# Editing a minibinder against a Burkholderiales response regulator

The target was a response regulator from Burkholderiales, possibly just one domain of it.

Target sequence: MPQTQATAASPNPLHILLVDDDEFLLDLMKDTLLDLGATTVVLARNGIEGLKLFKQASPKPNLIICDLCMPQLGGMELLSHLSREACQAEVLIMSGHNLTPPKDQHWNLSNYSGPVLNLAEKLARIQGIKVRATFEKPITRIKVVDMLKAVGFDVKE

Starting binder: MNVIDDIVEILSEIIKLISEDDPDDEKLIEKFRELVKKFDKGDFESLEEFREELLKLLEERRQ

Predicted complex (target, then binder):
Amino acid sequence: MPQTQATAASPNPLHILLVDDDEFLLDLMKDTLLDLGATTVVLARNGIEGLKLFKQASPKPNLIICDLCMPQLGGMELLSHLSREACQAEVLIMSGHNLTPPKDQHWNLSNYSGPVLNLAEKLARIQGIKVRATFEKPITRIKVVDMLKAVGFDVKE
Amino acid sequence: MNVIDDIVEILSEIIKLISEDDPDDEKLIEKFRELVKKFDKGDFESLEEFREELLKLLEERRQ
């Protein structure tokens, strides 16, 4: 009976900070991430809470999954603050529908997020934040698997 | 403090304004889209120029 130690100390333990104002999505993603082998998943409901939890964390998150558009402190503002906290985590950005609007559709809130997502990614990288990829909502289990693969995590299954 | 922090703050304000008003913001949204496209192509001379254009857009909307 092995138990022990910790083999929990998988070779690449994954400590995730997940930031999104949709509490239902947070709970579903946490369960999915843990099922796929993440070591810890800490949930934040907005950018202010995300920054606070990052500062308090020990060990620090090595993966941050962050919504771009949140009330209060948004994702871009969160990443800018994190750049001043010596953040070494890899970052995945989530955004709402339509990362690139259809050519014949009128721009509105639901379909302009793609260009803003590209901009947020570039600005974060200029500040030294390690943005690895972006993902469009809705988030499915397959997308969560893809998120983990994007950061080099060996997904079991 | 630095130009990127300013850009992030201005962008956050523009995004909030667009989220709150739908019909009268079509021209603002179109101008915003073109600025973001220009930045994505690398066609601004500097980050300061980009910040300045975003600020002009924000100021137009607030009037």

All structures were modelled, and every binding outcome is a prediction from those models rather than a measurement.

## Trial 1

S19N/V36I/L55I left predicted affinity about level with the starting design, which remained the parent. These mild edits, one per binder helix, largely preserved polarity, and neither design could be placed reliably on the target.

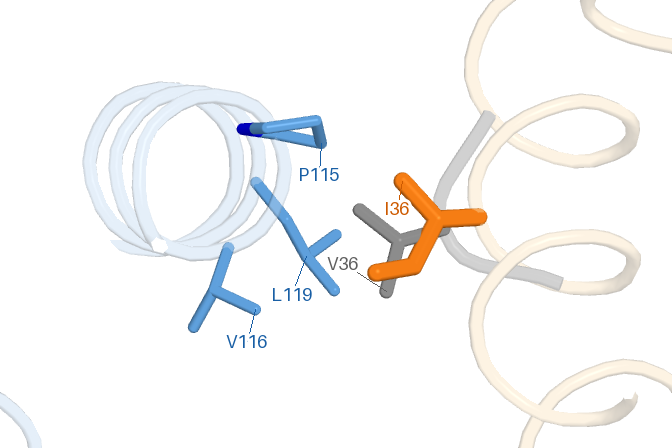
Binder edit V36I with target Pro115, Val116 and Leu119, showing the old side chain in gray, the new in orange and target residues in blue. Here and below, any dashes link polar atoms that lie close in one sampled model; the text follows the consensus of the predictions, so the two can differ.

## Trial 2

S19A/F50Y ranked about the same as the parent and was not kept. It removed a hydroxyl from helix 1 and added one to helix 3, leaving the binding position uncertain.

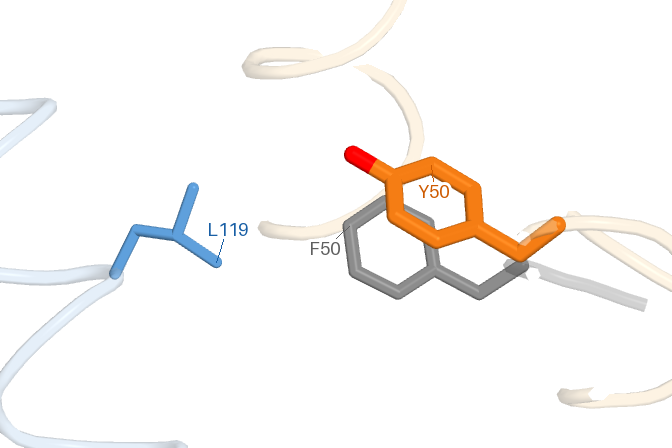
Binder edit F50Y with target Leu119.

## Trial 3

I7N/L11G ranked lower and was dropped. Helix 1 lost two hydrophobic side chains, and glycine can destabilize a helix, but there were no dependable contacts to confirm either explanation.

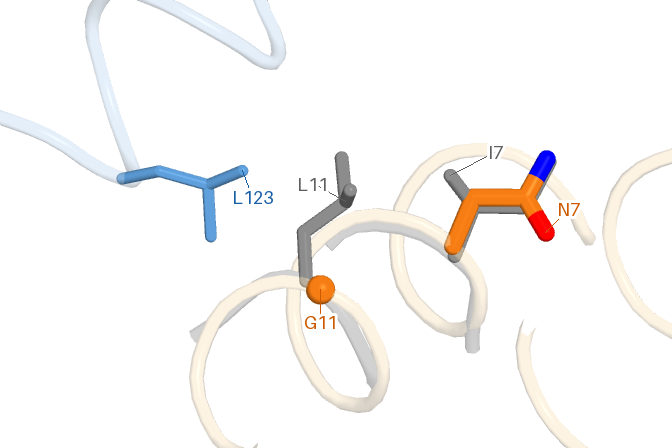
Binder edits I7N/L11G with target Leu123, the old binder overlaid on the new pose.

## Trial 4

With E26Q/F32H, predicted affinity fell, so the parent stayed. Helix 2 lost a negative charge and traded a hydrophobic ring for a more polar one. The unresolved pose left the cause open.

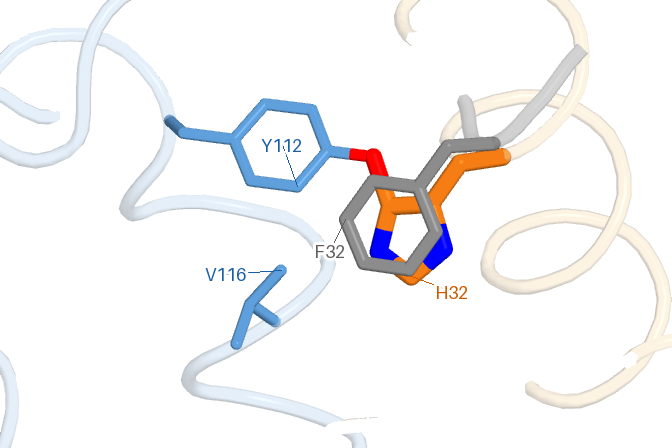
Binder edit F32H with target Tyr112 and Val116.

## Trial 5

I7Y/D40W was expected to hurt binding and was discarded. Large aromatic rings in helices 1 and 2 did not yield a credible docking position.

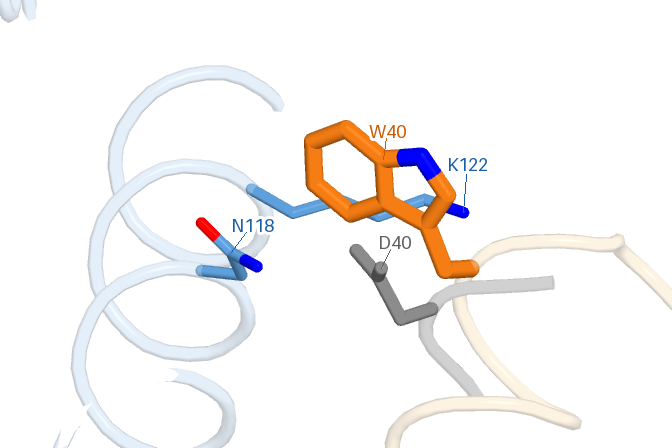
Binder edit D40W with target Asn118 and Lys122.

## Trial 6

F32W/V36R also ranked below the parent, which was retained. Adding bulk and a charge at two hydrophobic helix 2 positions may have disturbed packing, though the pose was again too uncertain to tell.

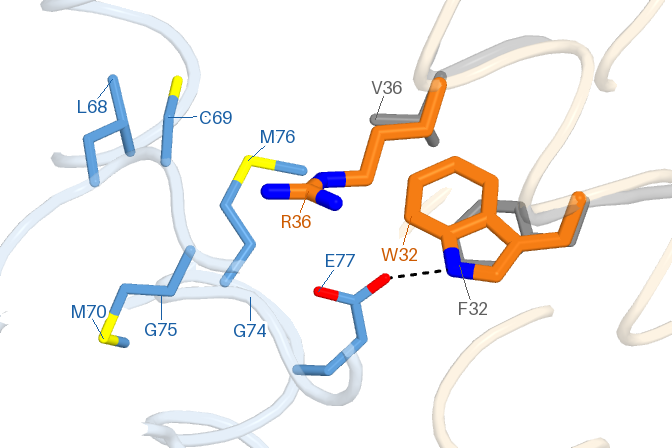
Binder edits F32W/V36R with target Leu68, Cys69, Met70, Met76 and Glu77, the old binder overlaid on the new pose.

## Trial 7

Predicted affinity rose with I29G/R33I, which became the parent. A defined pose emerged: in binder helix 2, Ile33 rested against target Tyr112, while Gly29 grazed target Trp107. Isoleucine plausibly suited the aromatic surface better than charged arginine, and glycine may have made room, but their effects could not be separated.

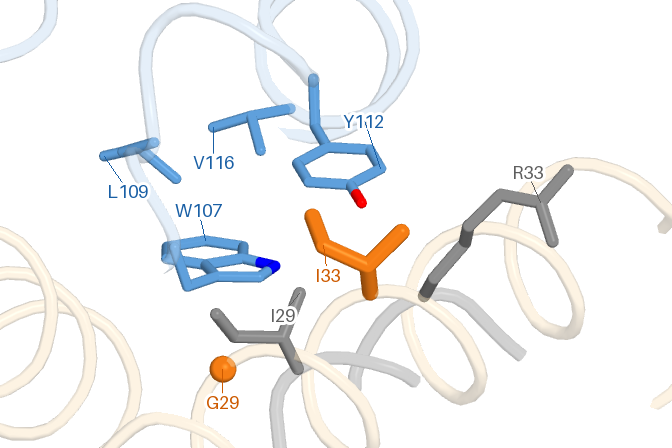
Binder edits I29G/R33I with target Trp107, Leu109, Tyr112 and Val116.

## Trial 8

E26S/I33W ranked lower and was set aside. Binder Trp33 reached target Trp107 as well as Tyr112, whereas Ser26 lost glutamate's faint contact with Trp107. The binder shifted, gaining contacts with target Pro102 and Lys103 but bringing its Glu9 near target Glu77. That repulsion may have outweighed the extra packing.

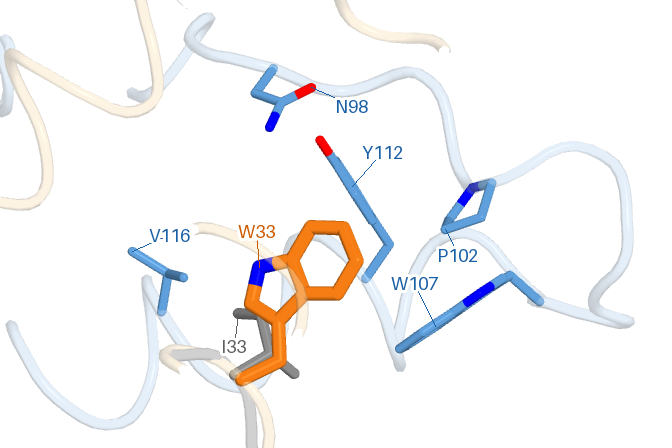
Binder edit I33W with target Pro102, Trp107, Tyr112 and Val116, the old binder overlaid on the new pose.

## Trial 9

L11W/E30D lowered predicted affinity and was not adopted. In binder helix 1, Leu11 had lain against target Met76 and Leu119; tryptophan also reached Val116, Ala120 and Leu123. Binder Asp30 replaced a light touch on target Trp107 with a hydrogen bond to Tyr112. The pose moved, so these gains may have cost a better overall fit.

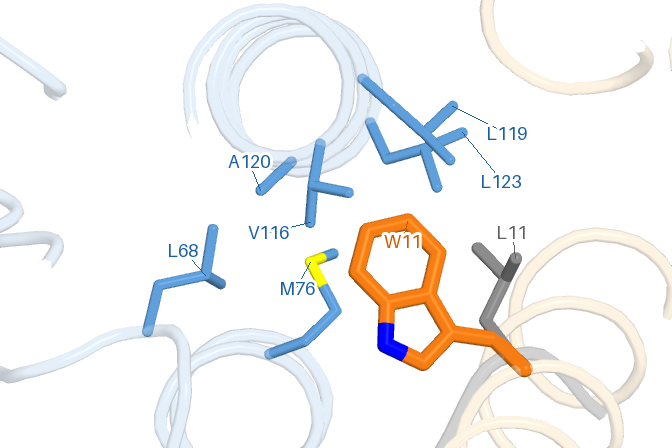
Binder edit L11W with target Met76, Val116, Leu119, Ala120 and Leu123.

## Trial 10

L11F/S19N made little difference to the ranking, and the parent stood. Binder Phe11 kept leucine's partners and added target Leu68, Val116 and Ala120. Binder Asn19 met target Cys69, where serine had only brushed Thr100. Broader contact again brought no predicted advantage.

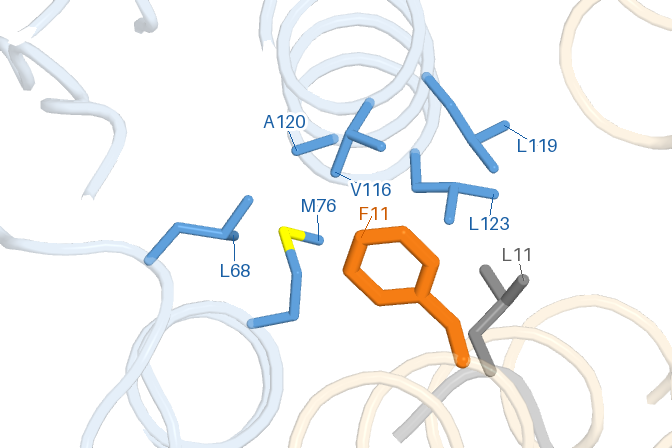
Binder edit L11F with target Leu68, Met76, Val116, Leu119 and Ala120.

## Trial 11

With L11A/D21G, predicted affinity rose sharply, giving a new parent. Binder Ala11 only skimmed target Met76 and Leu119. In the loop after helix 1, Gly21 kept a slight contact with target Trp107 but lost aspartate's with Pro101 and Lys103. Meanwhile, binder Ile15 settled against target Val116. Smaller side chains perhaps let helix 1 seat better, although neither edit was tried alone.

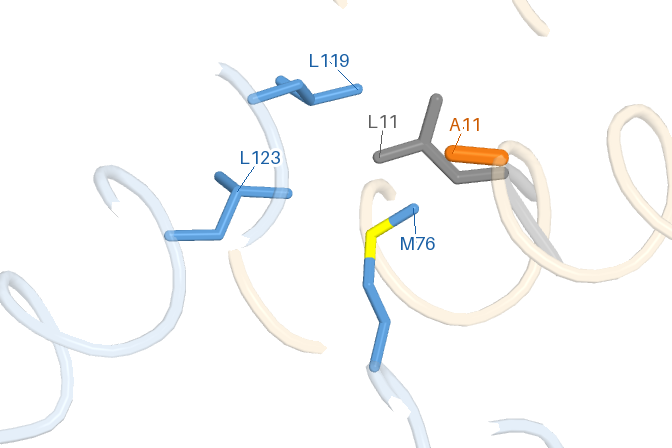
Binder edit L11A with target Met76, Leu119 and Leu123.

## Trial 12

V8T/F32Y ranked far lower and was rejected. Binder Val8, in helix 1, had nestled against target Met76, Glu77 and Leu123; threonine lost Leu123. Binder Tyr32 kept phenylalanine's marginal contacts with target Val116 and Leu119. Either new hydroxyl may have been unwelcome in these largely nonpolar surroundings.

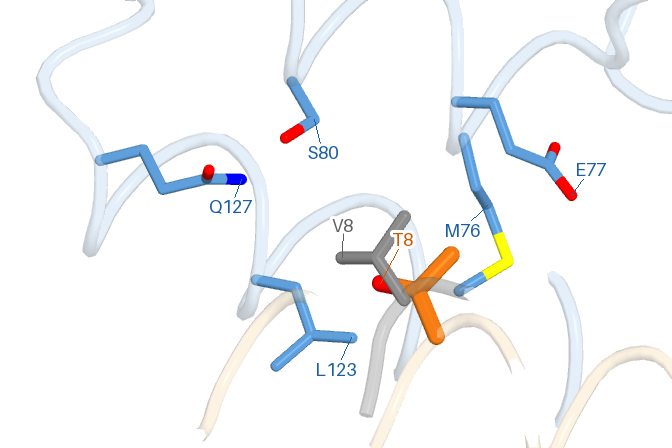
Binder edit V8T with target Met76, Glu77, Ser80, Leu123 and Gln127.

## Trial 13

I18M/E30A was expected neither to help nor to hurt, and was not carried forward. Binder Met18, in helix 1, pressed on target Tyr112, where isoleucine had loosely touched Trp107, Leu109 and Tyr112. Binder Ala30, like glutamate, just reached Tyr112. Firmer contact between binder Phe32 and target Leu119 brought no evident benefit.

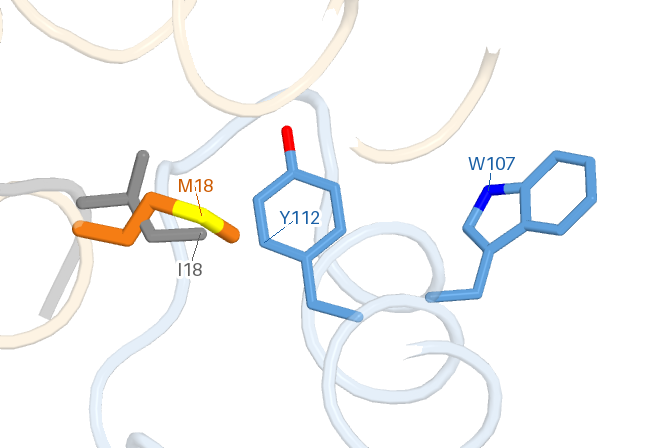
Binder edit I18M with target Trp107 and Tyr112.

## Trial 14

Predicted affinity fell with V8S/G21W, leaving the parent in place. Binder Trp21 leaned on target Trp107, but Ser8 lost valine's packing and merely grazed target Ile126 and Gln127. As the pose shifted, binder Ile7 and Ala11 gained contacts, while Ile4 left target Ile126 and Gln127, and binder Asp5 lost its hydrogen bond to target Ser80. Helix 1 appeared to have slipped from its seat.

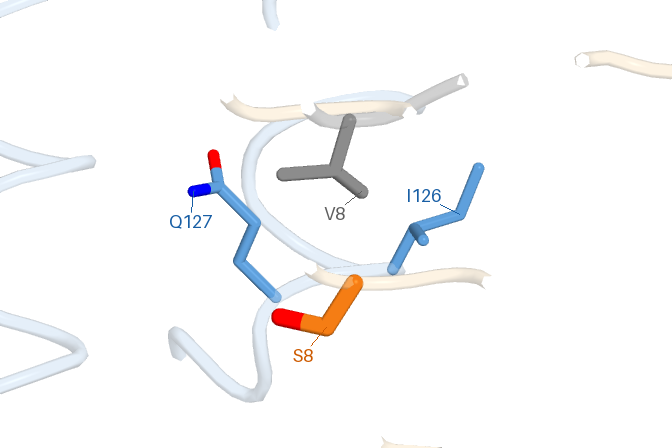
Binder edit V8S with target Ile126 and Gln127, the old binder overlaid on the new pose.

## Trial 15

V8I/F32L was expected to hurt binding greatly and was dropped. Binder Ile8 kept all of valine's partners, and Leu32 lost only a weak contact with target Leu119. The contacts did not explain so large a fall; a tight fit at position 8 or a structural role for binder Phe32 remained possible.

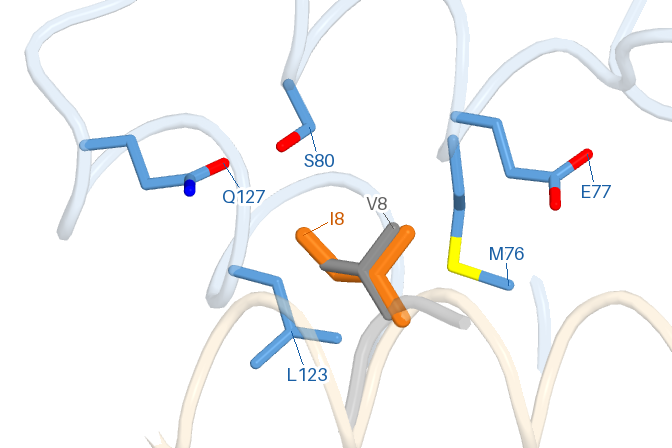
Binder edit V8I with target Met76, Glu77, Ser80, Leu123 and Gln127.

## Trial 16

K16R/L17I/D40N ranked higher and was kept. In helix 1, binder Lys16 had made no lasting target contact, but arginine formed a salt bridge with target Glu77 and a hydrogen bond to the Gln72 backbone. Binder Ile17, like leucine, stayed off the interface. In helix 2, binder Asn40 gave up aspartate's salt bridge and backbone hydrogen bond with target Lys122. It instead hydrogen-bonded to the target Pro115 backbone and lay against Asn118 and Lys122. Arginine's reach and asparagine's donor group may both have helped.

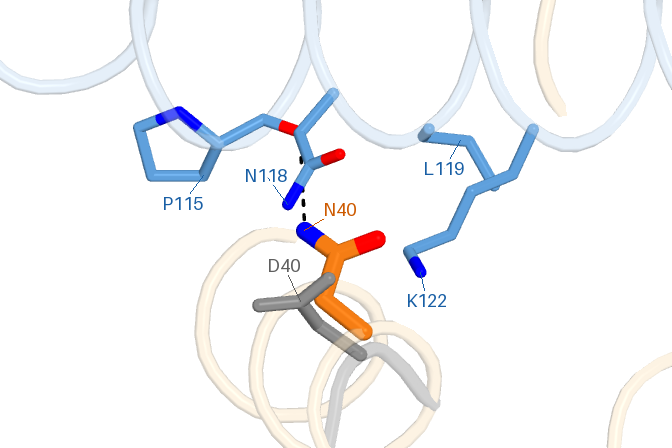
Binder edit D40N with target Pro115, Asn118, Leu119 and Lys122.

## The best design

The design from trial 16 carried L11A/K16R/L17I/D21G/I29G/R33I/D40N. It ranked far above the start and had a confidently predicted interface.

Final binder: MNVIDDIVEIASEIIRIISEGDPDDEKLGEKFIELVKKFNKGDFESLEEFREELLKLLEERRQ

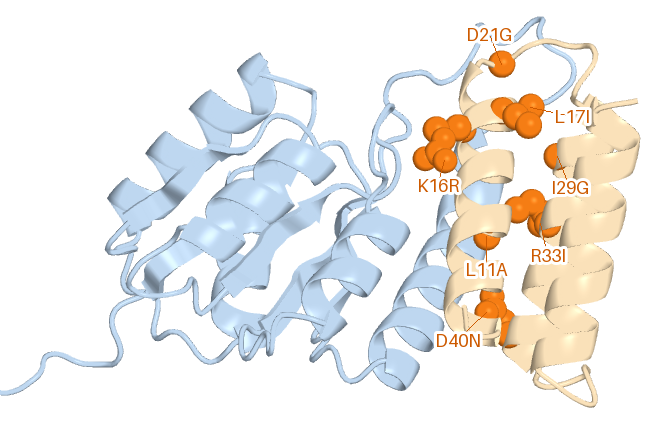
The final complex, with the target pale blue, the binder pale orange and side chains that differ from the start as orange spheres.

## What this target wants

The predictions favored a hydrophobic binder face across two target helices and their neighboring loops. From binder helix 1, Ile4 covered target Ile126 and Gln127, Ile7 met Leu123, Val8 fitted against Met76, Glu77 and Leu123, and Ile15 reached Cys69 and Val116. Binder Val36, Phe39 and Phe50 surrounded target Leu119, while the aliphatic binder residues Ile18 and Ile33 lay on target Tyr112.

Around that face, the models favored complementary polar groups: binder Asp5 bonded to target Ser80, Arg84 and Gln127, binder Arg16 to target Glu77 and the Gln72 backbone, and binder Asn40 to the target Pro115 backbone. Small residues at binder positions 11, 21 and 29 accompanied gains, although glycine at 11 appeared in a lower-ranked pair.

Because edits always came in groups, the cautions are tentative. The predictions favored keeping binder Val8 and Phe32, keeping acidic side chains away from target Glu77, and avoiding added tryptophans, whose extra contacts came with shifted poses and lower rankings.